Biochemist: The target is fatty acid-binding protein 2 from Papilionidae: MSYLGKLYSHDRDENYESYIESLGLPADKVANLKNYKPQQKLEKNGDTYTLTAVSPVGNRVASFKVGEEFDETVAEGHKAKTTYTLDGNTLTQTQKFPDGNILYTKREYFDDKLIVTLTRTNWDGTAVRYYKA

The starting nanobody is: QVQLVESGGGVVQPGRSLRLSCAASGFTFRYNLMGWYRQAPGKQRELVASIQDVLDKINYADSVKGRFTISRDNSKNTMYLQMNSLKPEDTAVYYCATVIMTWFKSTKYWGQGTQVTVSS

A model of the two together, with the target as the first chain:
């Protein structure tokens, strides 16, 4: 898989601020997320994948097996039932929250770019984040 | 729970060497930024060196470039600082640190520190 181990850096967004505003979070959290422009890398060791997002304020690290639901602590007081599925160059993350909200994150890996599409239940928009290799 | 334990400090003469170790547990060591900081008496804590395997990136403070080498052994969850050509101004308590970020928050974790004293 040519995208495994490749570093993708944030380039630009479409509708991302509206997506973040739709999440119903406190204003300081909204401001922080709007300014969040990470680099990211997907790595594989055996049957375990590790997705690392790198920023000046630290790394977010998620390790998973494809198709296996796990309990994810997204933030203090915010937990989700999370599943990753992988089909060719497309990694799809589904996060199910106790209030019935579901966040969908689709990552499409290319040699020179990564396209991340963000949608969720109870919001009729679509956000896209573009990354360069 | 995140734990960081430094060792290897001591008293040495100028020009000598020391190797510090930081044993880490309670987080995904390989994938997180790790760093060495130091604090001399009456001064603020400053970054000495950092290592980010995910980016294949190492940074050093200008004052230690060419003399200090940061490294890590992911099989032992241990970070090292090789300190060569030590000077009196390197005298400080040395701390290892990491930053772990969730969706909304980053948290910095520190070890207890190990004293390095360089004196003639």
């Amino acid at each position: 898989m040519s995208y495994l181990g490749k570093l993708y850096s944030h380039d630009r967004d479409e509708n991302y601020e509206s997506y973040i505003e739709s999440l119903g979070l406190p204003a300081d959290k909204v401001a922080n997320l709007k300014n969040y422009k990470p680099q990211q890398k997907l790595e594989k060791n055996g049957d375990t994948y590790t997705l690392t997002a790198v920023s000046p304020v630290g790394n977010r690290v998620a390790s998973f097996k494809v198709g296996e639901e796990f309990d994810e602590t997204v933030a203090e007081g915010h937990k989700a039932k999370t599943t990753y599925t992988l089909d060719g160059n497309t990694l799809t993350q589904t996060q199910k929250f106790p209030d019935g909200n579901i966040l969908y994150t689709k990552r499409e890996y290319f040699d020179d770019k990564l396209i991340v599409t963000l949608t969720r239940t109870n919001w009729d928009g679509t956000a896209v984040r573009y990354y360069k290799a | 729970q995140v734990q960081l334990v430094e060792s290897g400090g001591g008293v040495v003469q100028p020009g000598r060497s020391l190797r510090l170790s930081c044993a880490a547990s309670g987080f995904t060591f390989r994938y997180n930024l790790m760093g060495w900081y130091r604090q001399a008496p009456g001064k603020q804590r400053e970054l000495v060196a950092s290592i980010q395997d995910v980016l294949d990136k190492i940074n050093y403070a200008d004052s230690v470039k060419g003399r200090f080498t940061i490294s890590r052994d992911n099989s032992k969850n241990t970070m090292y600082l090789q300190m060569n050509s030590l000077k009196p101004e390197d005298t400080a308590v040395y701390y290892c640190a990491t930053v772990i970020m969730t969706w909304f928050k980053s948290t910095k974790y520190w070890g207890q520190g190990t004293q390095v004293t360089v004196s003639s």

Structural biologist: Every structure and binding outcome here is predicted, not measured.

Biochemist: Numbering each chain sequentially, the first trial is V54Q in the binder's CDR2. What's its effect on binding?

Structural biologist: The starting design has no reliable pose, so its Val54 has no assignable contacts. The predicted effect is negative. The glutamine variant can't be placed either, leaving the loss unexplained.

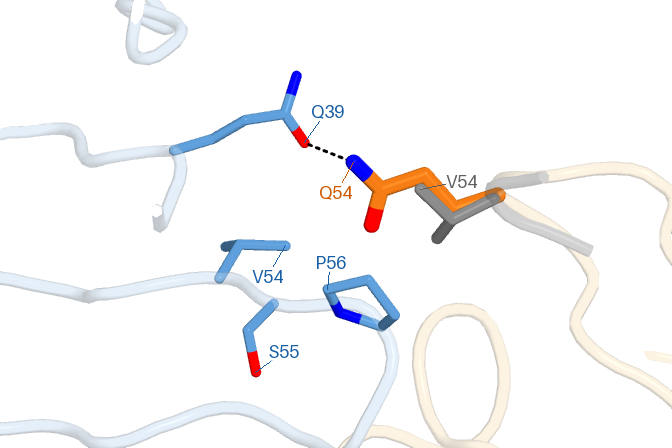
V54Q, with the old binder overlaid on the new pose, shows the old side chain in gray, the new in orange, and target Gln39, Val54, Ser55 and Pro56 in blue. Dashes in these pictures mark polar contacts in a single prediction; some don't hold up in repeat predictions, and the text doesn't count them.

Biochemist: Is M101L, in CDR3, an improvement or a regression over the running best?

Structural biologist: Met101's partners are likewise uncertain. It's a predicted regression, with no dependable pose to show why.

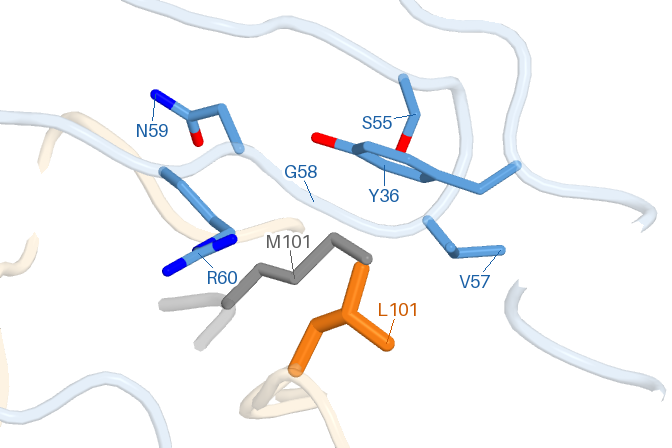
M101L is shown with target Tyr36, Gly58, Asn59 and Arg60.

Biochemist: In which direction does L55P, at another unplaced CDR2 residue, push binding?

Structural biologist: Downward, in the prediction. Proline may restrict the loop, but the pose remains too uncertain to tell.

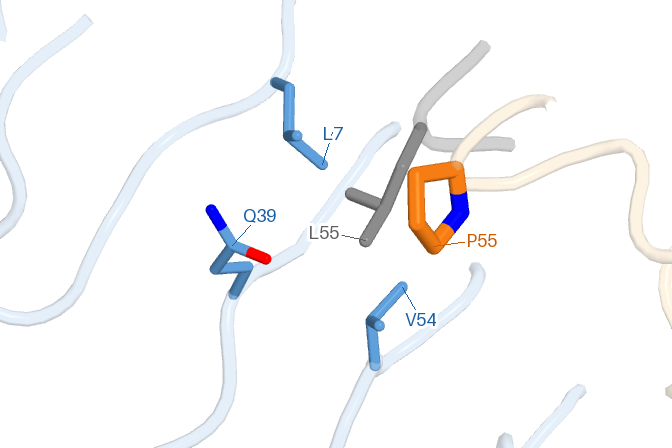
L55P is shown with target Leu7, Gln39 and Val54.

Biochemist: Does W103Q, replacing a CDR3 tryptophan with no settled contacts, improve complementarity?

Structural biologist: Yes, predicted binding improves greatly, making this the running best. A well-defined pose appears, with binder Gln103 lying against target Arg60 and Val74 and hydrogen-bonding to target Gln95. A slender amide probably suits this partly polar spot better than a bulky ring.

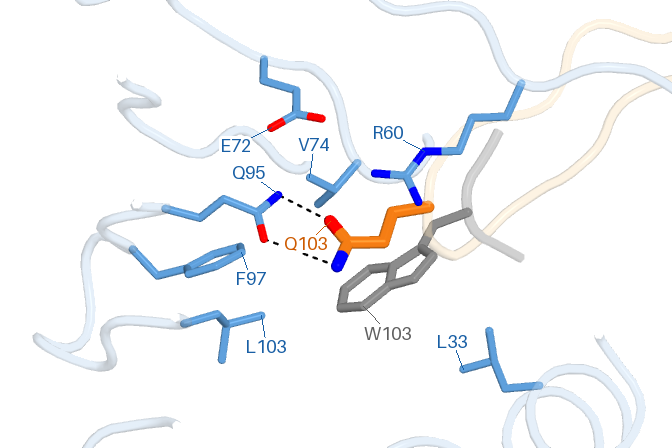
W103Q is shown with target Arg60, Val74 and Gln95.

Biochemist: What's the effect of Y31L, in CDR1?

Structural biologist: Binder Tyr31 rests on target Thr50 and Val61 and makes a backbone hydrogen bond to target Asn59. The predicted effect is strongly negative. The pose becomes unreliable, suggesting that leucine can't stand in for the ring's broad surface.

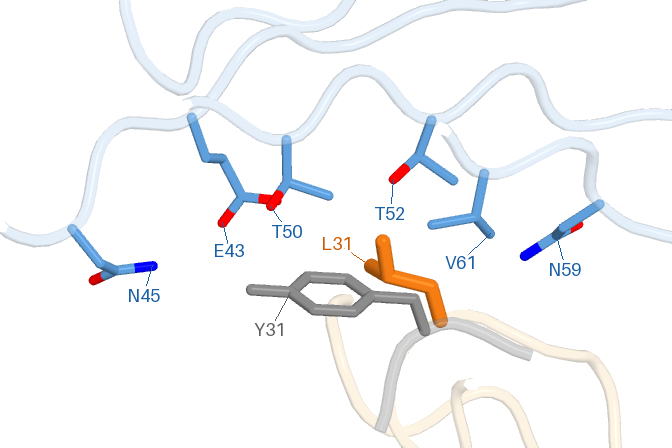
Y31L is overlaid on the earlier pose, with target Thr50, Asn59 and Val61.

Biochemist: Is N32Y, next door, an improvement or a regression?

Structural biologist: Binder Asn32 only grazes target Asn59 and Val61. The variant is predicted to perform on par and isn't kept. Tyrosine presses against both. Binder Arg30 gains a salt bridge to target Glu43, binder Leu33 a backbone hydrogen bond to target Asn59, and binder Leu55 contact with target Gln39. However, binder Tyr31 loses its backbone bond and the two chains' Val54 residues separate, so gains and losses may cancel.

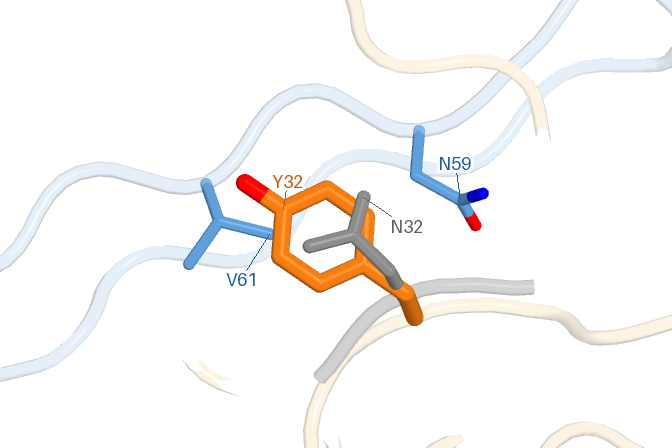
N32Y is shown with target Asn59 and Val61.

Biochemist: Which way does D53G, in CDR2, push binding?

Structural biologist: Binder Asp53 has no consistent target contact. Predicted binding moves upward, and the replacement joins W103Q in the running best. Glycine has no steady partner either, but binder Thr28, Leu33 and Gln52 now meet target Val61, Gly58 and Val54, respectively. Binder Val54 loses its backbone hydrogen bond to target Lys41 and its contact with target Val54. The benefit looks indirect, perhaps through added flexibility or removed charge.

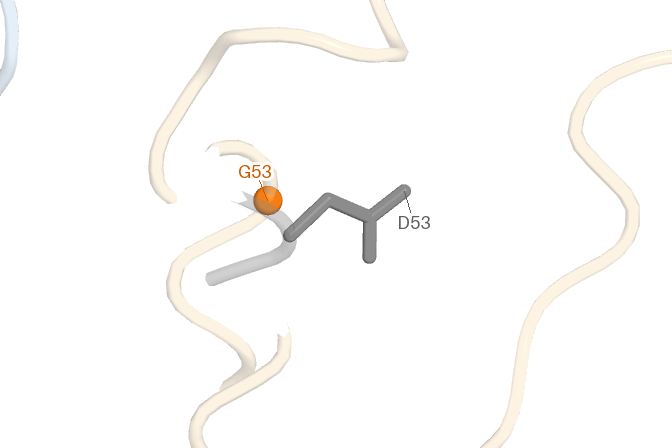
D53G is shown with no target residue near enough to draw.

Biochemist: Does Y31K improve complementarity?

Structural biologist: Binder Tyr31 still covers target Thr50 and Val61, its backbone bonded to target Asn59. With lysine, predicted binding worsens sharply, and no clear pose survives. Since leucine also fares badly, the site seems to prefer an aromatic ring to either an aliphatic or a positively charged chain.

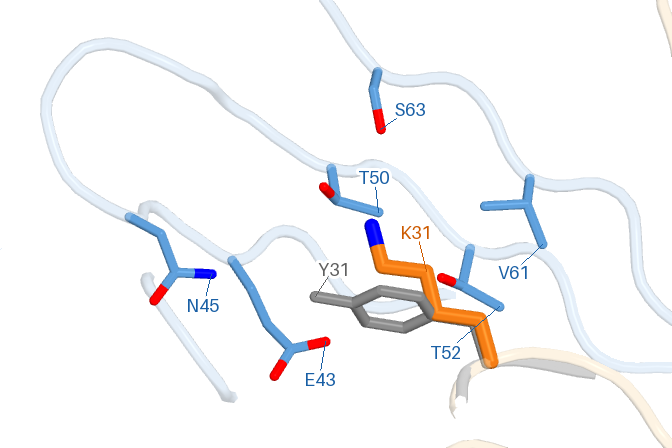
Y31K is overlaid on the earlier pose, with target Glu43, Thr50 and Val61.

Biochemist: What's the effect of the reversal Q103W?

Structural biologist: Binder Gln103 touches target Arg60 and Val74 and hydrogen-bonds to target Gln95. The computed effect is strongly negative. The binder again lacks a settled position, supporting the idea that tryptophan fits poorly here.

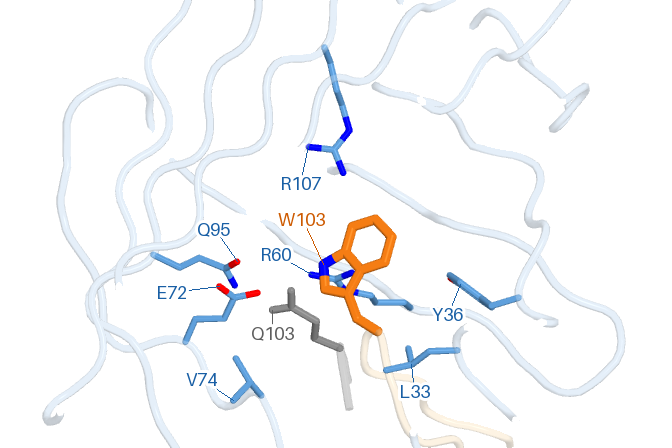
Q103W is overlaid on the earlier pose, with target Arg60, Val74 and Gln95.

Biochemist: Is T102S, in CDR3, an improvement or a regression?

Structural biologist: Binder Thr102 sits against target Thr73 and Val74, hydrogen-bonding to the latter's backbone. The prediction is a large regression, with no trustworthy pose. Serine keeps the hydroxyl, so threonine's methyl probably supplies packing or holds that hydroxyl in place.

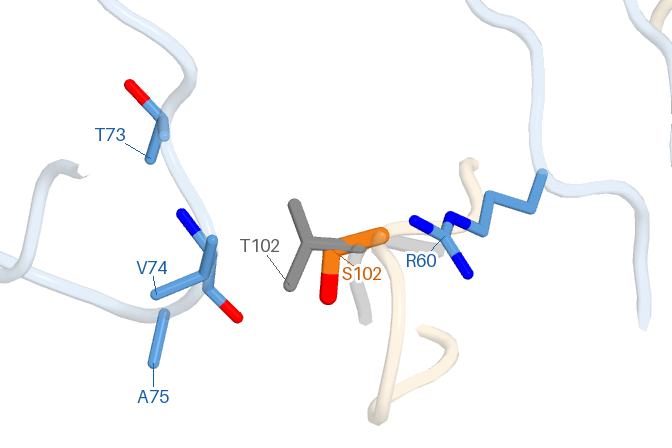
T102S is overlaid on the earlier pose, with target Thr73, Val74 and Ala75.

Biochemist: In which direction does L55I push binding?

Structural biologist: Binder Leu55 leans on target Leu7. Predicted binding stays put, so leucine remains. Isoleucine keeps that contact and adds target Val54. Binder Gln52 gains a hydrogen bond to target Ser55's backbone, and binder Val54 meets target Lys41 and Val54, while binder Val99 leaves target Val57. Either hydrophobic isomer apparently serves.

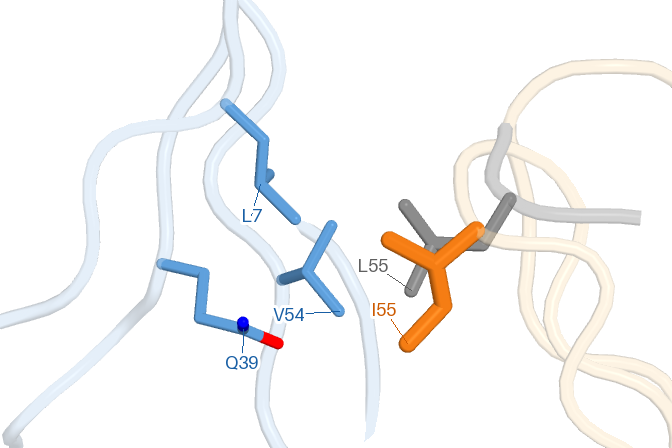
L55I is shown with target Leu7, Gln39 and Val54.

Biochemist: Does N32W improve complementarity?

Structural biologist: Binder Asn32 still just brushes target Asn59 and Val61. With tryptophan, modelled binding is far worse. The ring contacts both, and binder Met101 gains a backbone-to-backbone hydrogen bond with target Asn59, while binder Thr28 and Leu33 lose their packing. Tryptophan may be too bulky, though these contacts don't explain so large a drop.

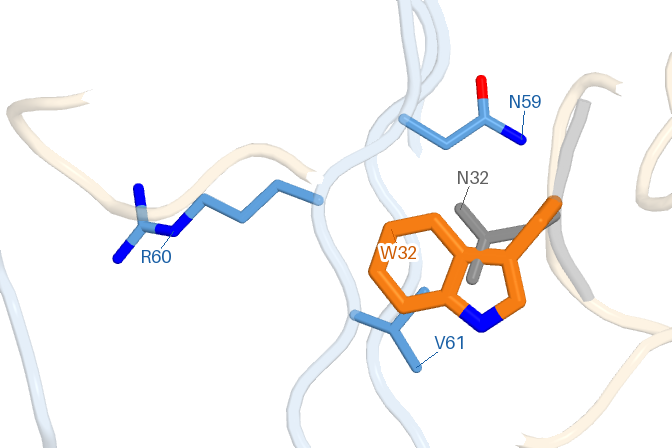
N32W is shown with target Asn59, Arg60 and Val61.

Biochemist: What's the effect of N32Y at that lightly touching asparagine, now with D53G present?

Structural biologist: Positive, by prediction, and it becomes the running best. Binder Tyr32 settles on target Val61, and binder Val54 regains its backbone bond to target Lys41. The Met101 bond appears and the Thr28 and Leu33 packing goes, just as in the tryptophan variant, so those binder contacts can't explain the difference. Tyrosine may be a better size, and since it's neutral alongside binder Asp53, its benefit seems to depend on Gly53.

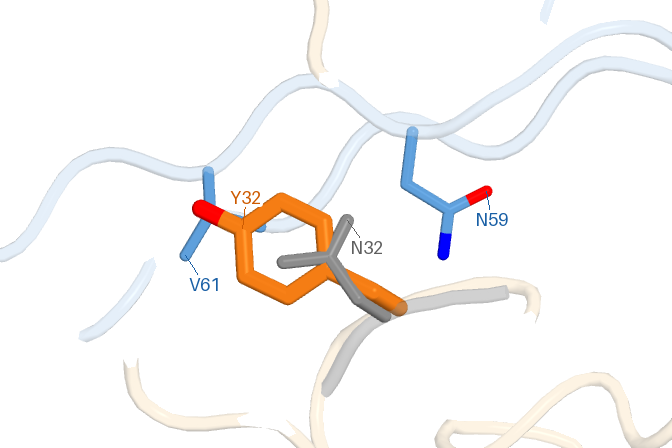
N32Y is shown with target Asn59 and Val61.

Biochemist: Is L33G, in CDR1, an improvement or a regression?

Structural biologist: Binder Leu33 skims the target from Ser55 to Asn59. It's a large predicted regression. Glycine only grazes target Asn59. Binder Arg30 loses its salt bridge to target Glu43, and binder Gln52 its hold on target Val54 and Asn59, although binder Tyr32, Val54 and Leu55 gain packing. Leucine may brace the surrounding loops.

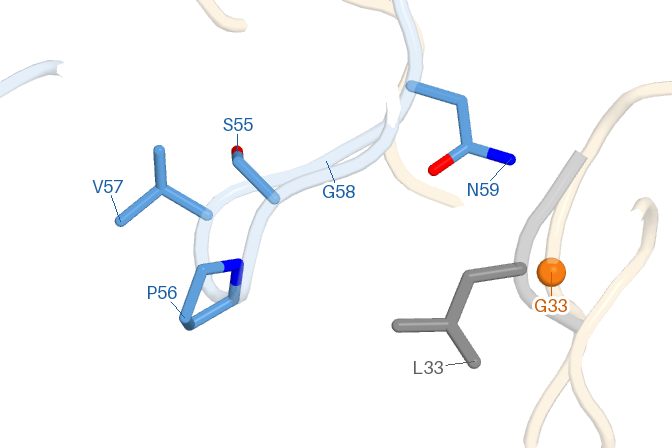
L33G is shown with target Ser55 through Asn59.

Biochemist: Which way does V54H push binding?

Structural biologist: Binder Val54 contacts target Thr52, with a backbone hydrogen bond to target Lys41. Predicted binding moves steeply downward. Histidine lies against both and hydrogen-bonds to target Glu43, and binder Tyr32 reaches target Asn59. But binder Arg30 loses its salt bridge, and binder Thr102 leaves target Thr73. Histidine may compete with the arginine for that glutamate.

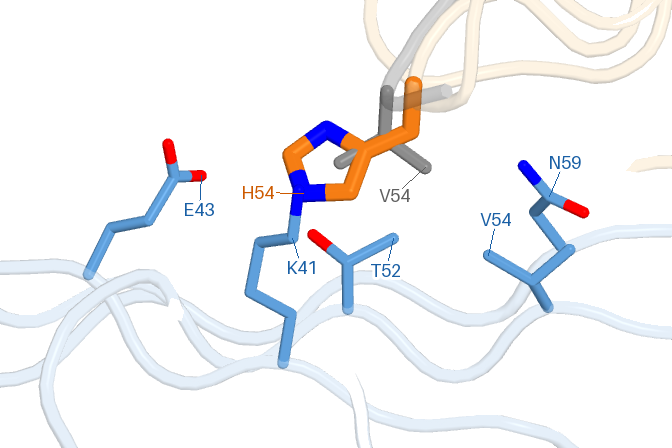
V54H is shown with target Lys41, Glu43 and Thr52.

Biochemist: Does V99T, in CDR3, improve complementarity?

Structural biologist: Binder Val99 rests against target Val57 and Gly58. Predicted binding is essentially unchanged, so valine stays. The similarly shaped threonine keeps both contacts and hydrogen-bonds to target Val57's backbone, perhaps only repaying the cost of stripping water from its hydroxyl.

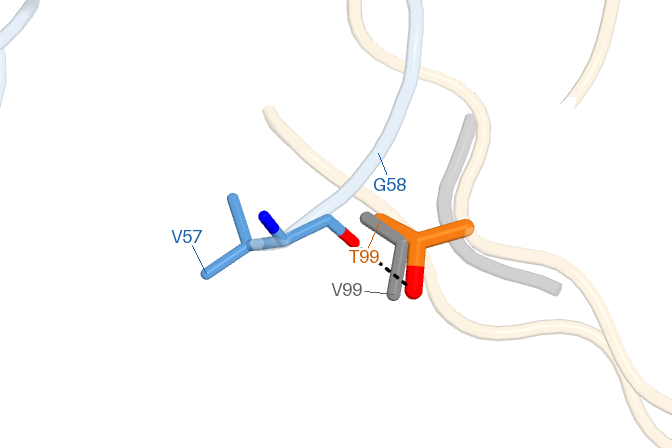
V99T is shown with target Val57 and Gly58.

Biochemist: Which design ranks best overall?

Structural biologist: N32Y/D53G/W103Q, which has a confidently modelled interface and far better predicted binding than the start: QVQLVESGGGVVQPGRSLRLSCAASGFTFRYYLMGWYRQAPGKQRELVASIQGVLDKINYADSVKGRFTISRDNSKNTMYLQMNSLKPEDTAVYYCATVIMTQFKSTKYWGQGTQVTVSS

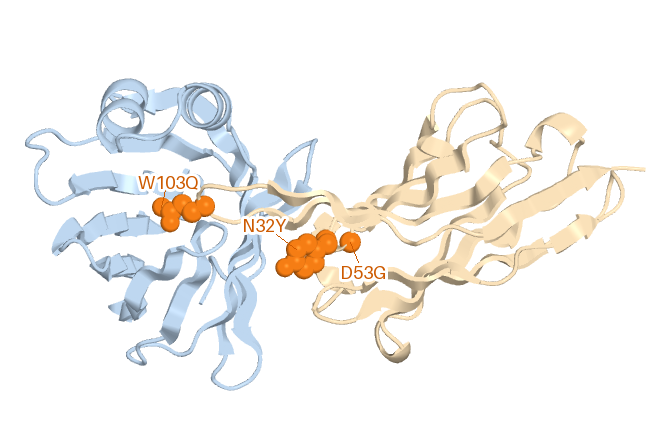
The whole final complex shows the target in pale blue, the binder in pale orange, and the side chains changed by N32Y/D53G/W103Q as orange spheres.

Biochemist: What does this target want from a binder?

Structural biologist: In CDR3, the predictions favor a slim, polar Gln103 reaching target Gln95, and a branched Thr102 against target Thr73 and Val74. Hydrophobic residues flank them: binder Met101 lies along target Tyr36 and Gly58 to Arg60, and binder Phe104, never varied, meets target Leu23, Leu25, Leu33 and Val74.

In CDR1, they favor tyrosines at 31 and 32 around target Val61, the second paired with glycine at binder position 53, plus a supporting Leu33 and a positive Arg30 facing target Glu43. Elsewhere in the binder, valine suits 54, leucine or isoleucine suits 55, and valine or threonine suits 99.

They disfavor tryptophan at 32 or 103, leucine or lysine at 31, histidine at 54, and trimming Leu33 to glycine or Thr102 to serine. V54Q, L55P and M101L also rank lower, though only tried in a binder without a reliable pose.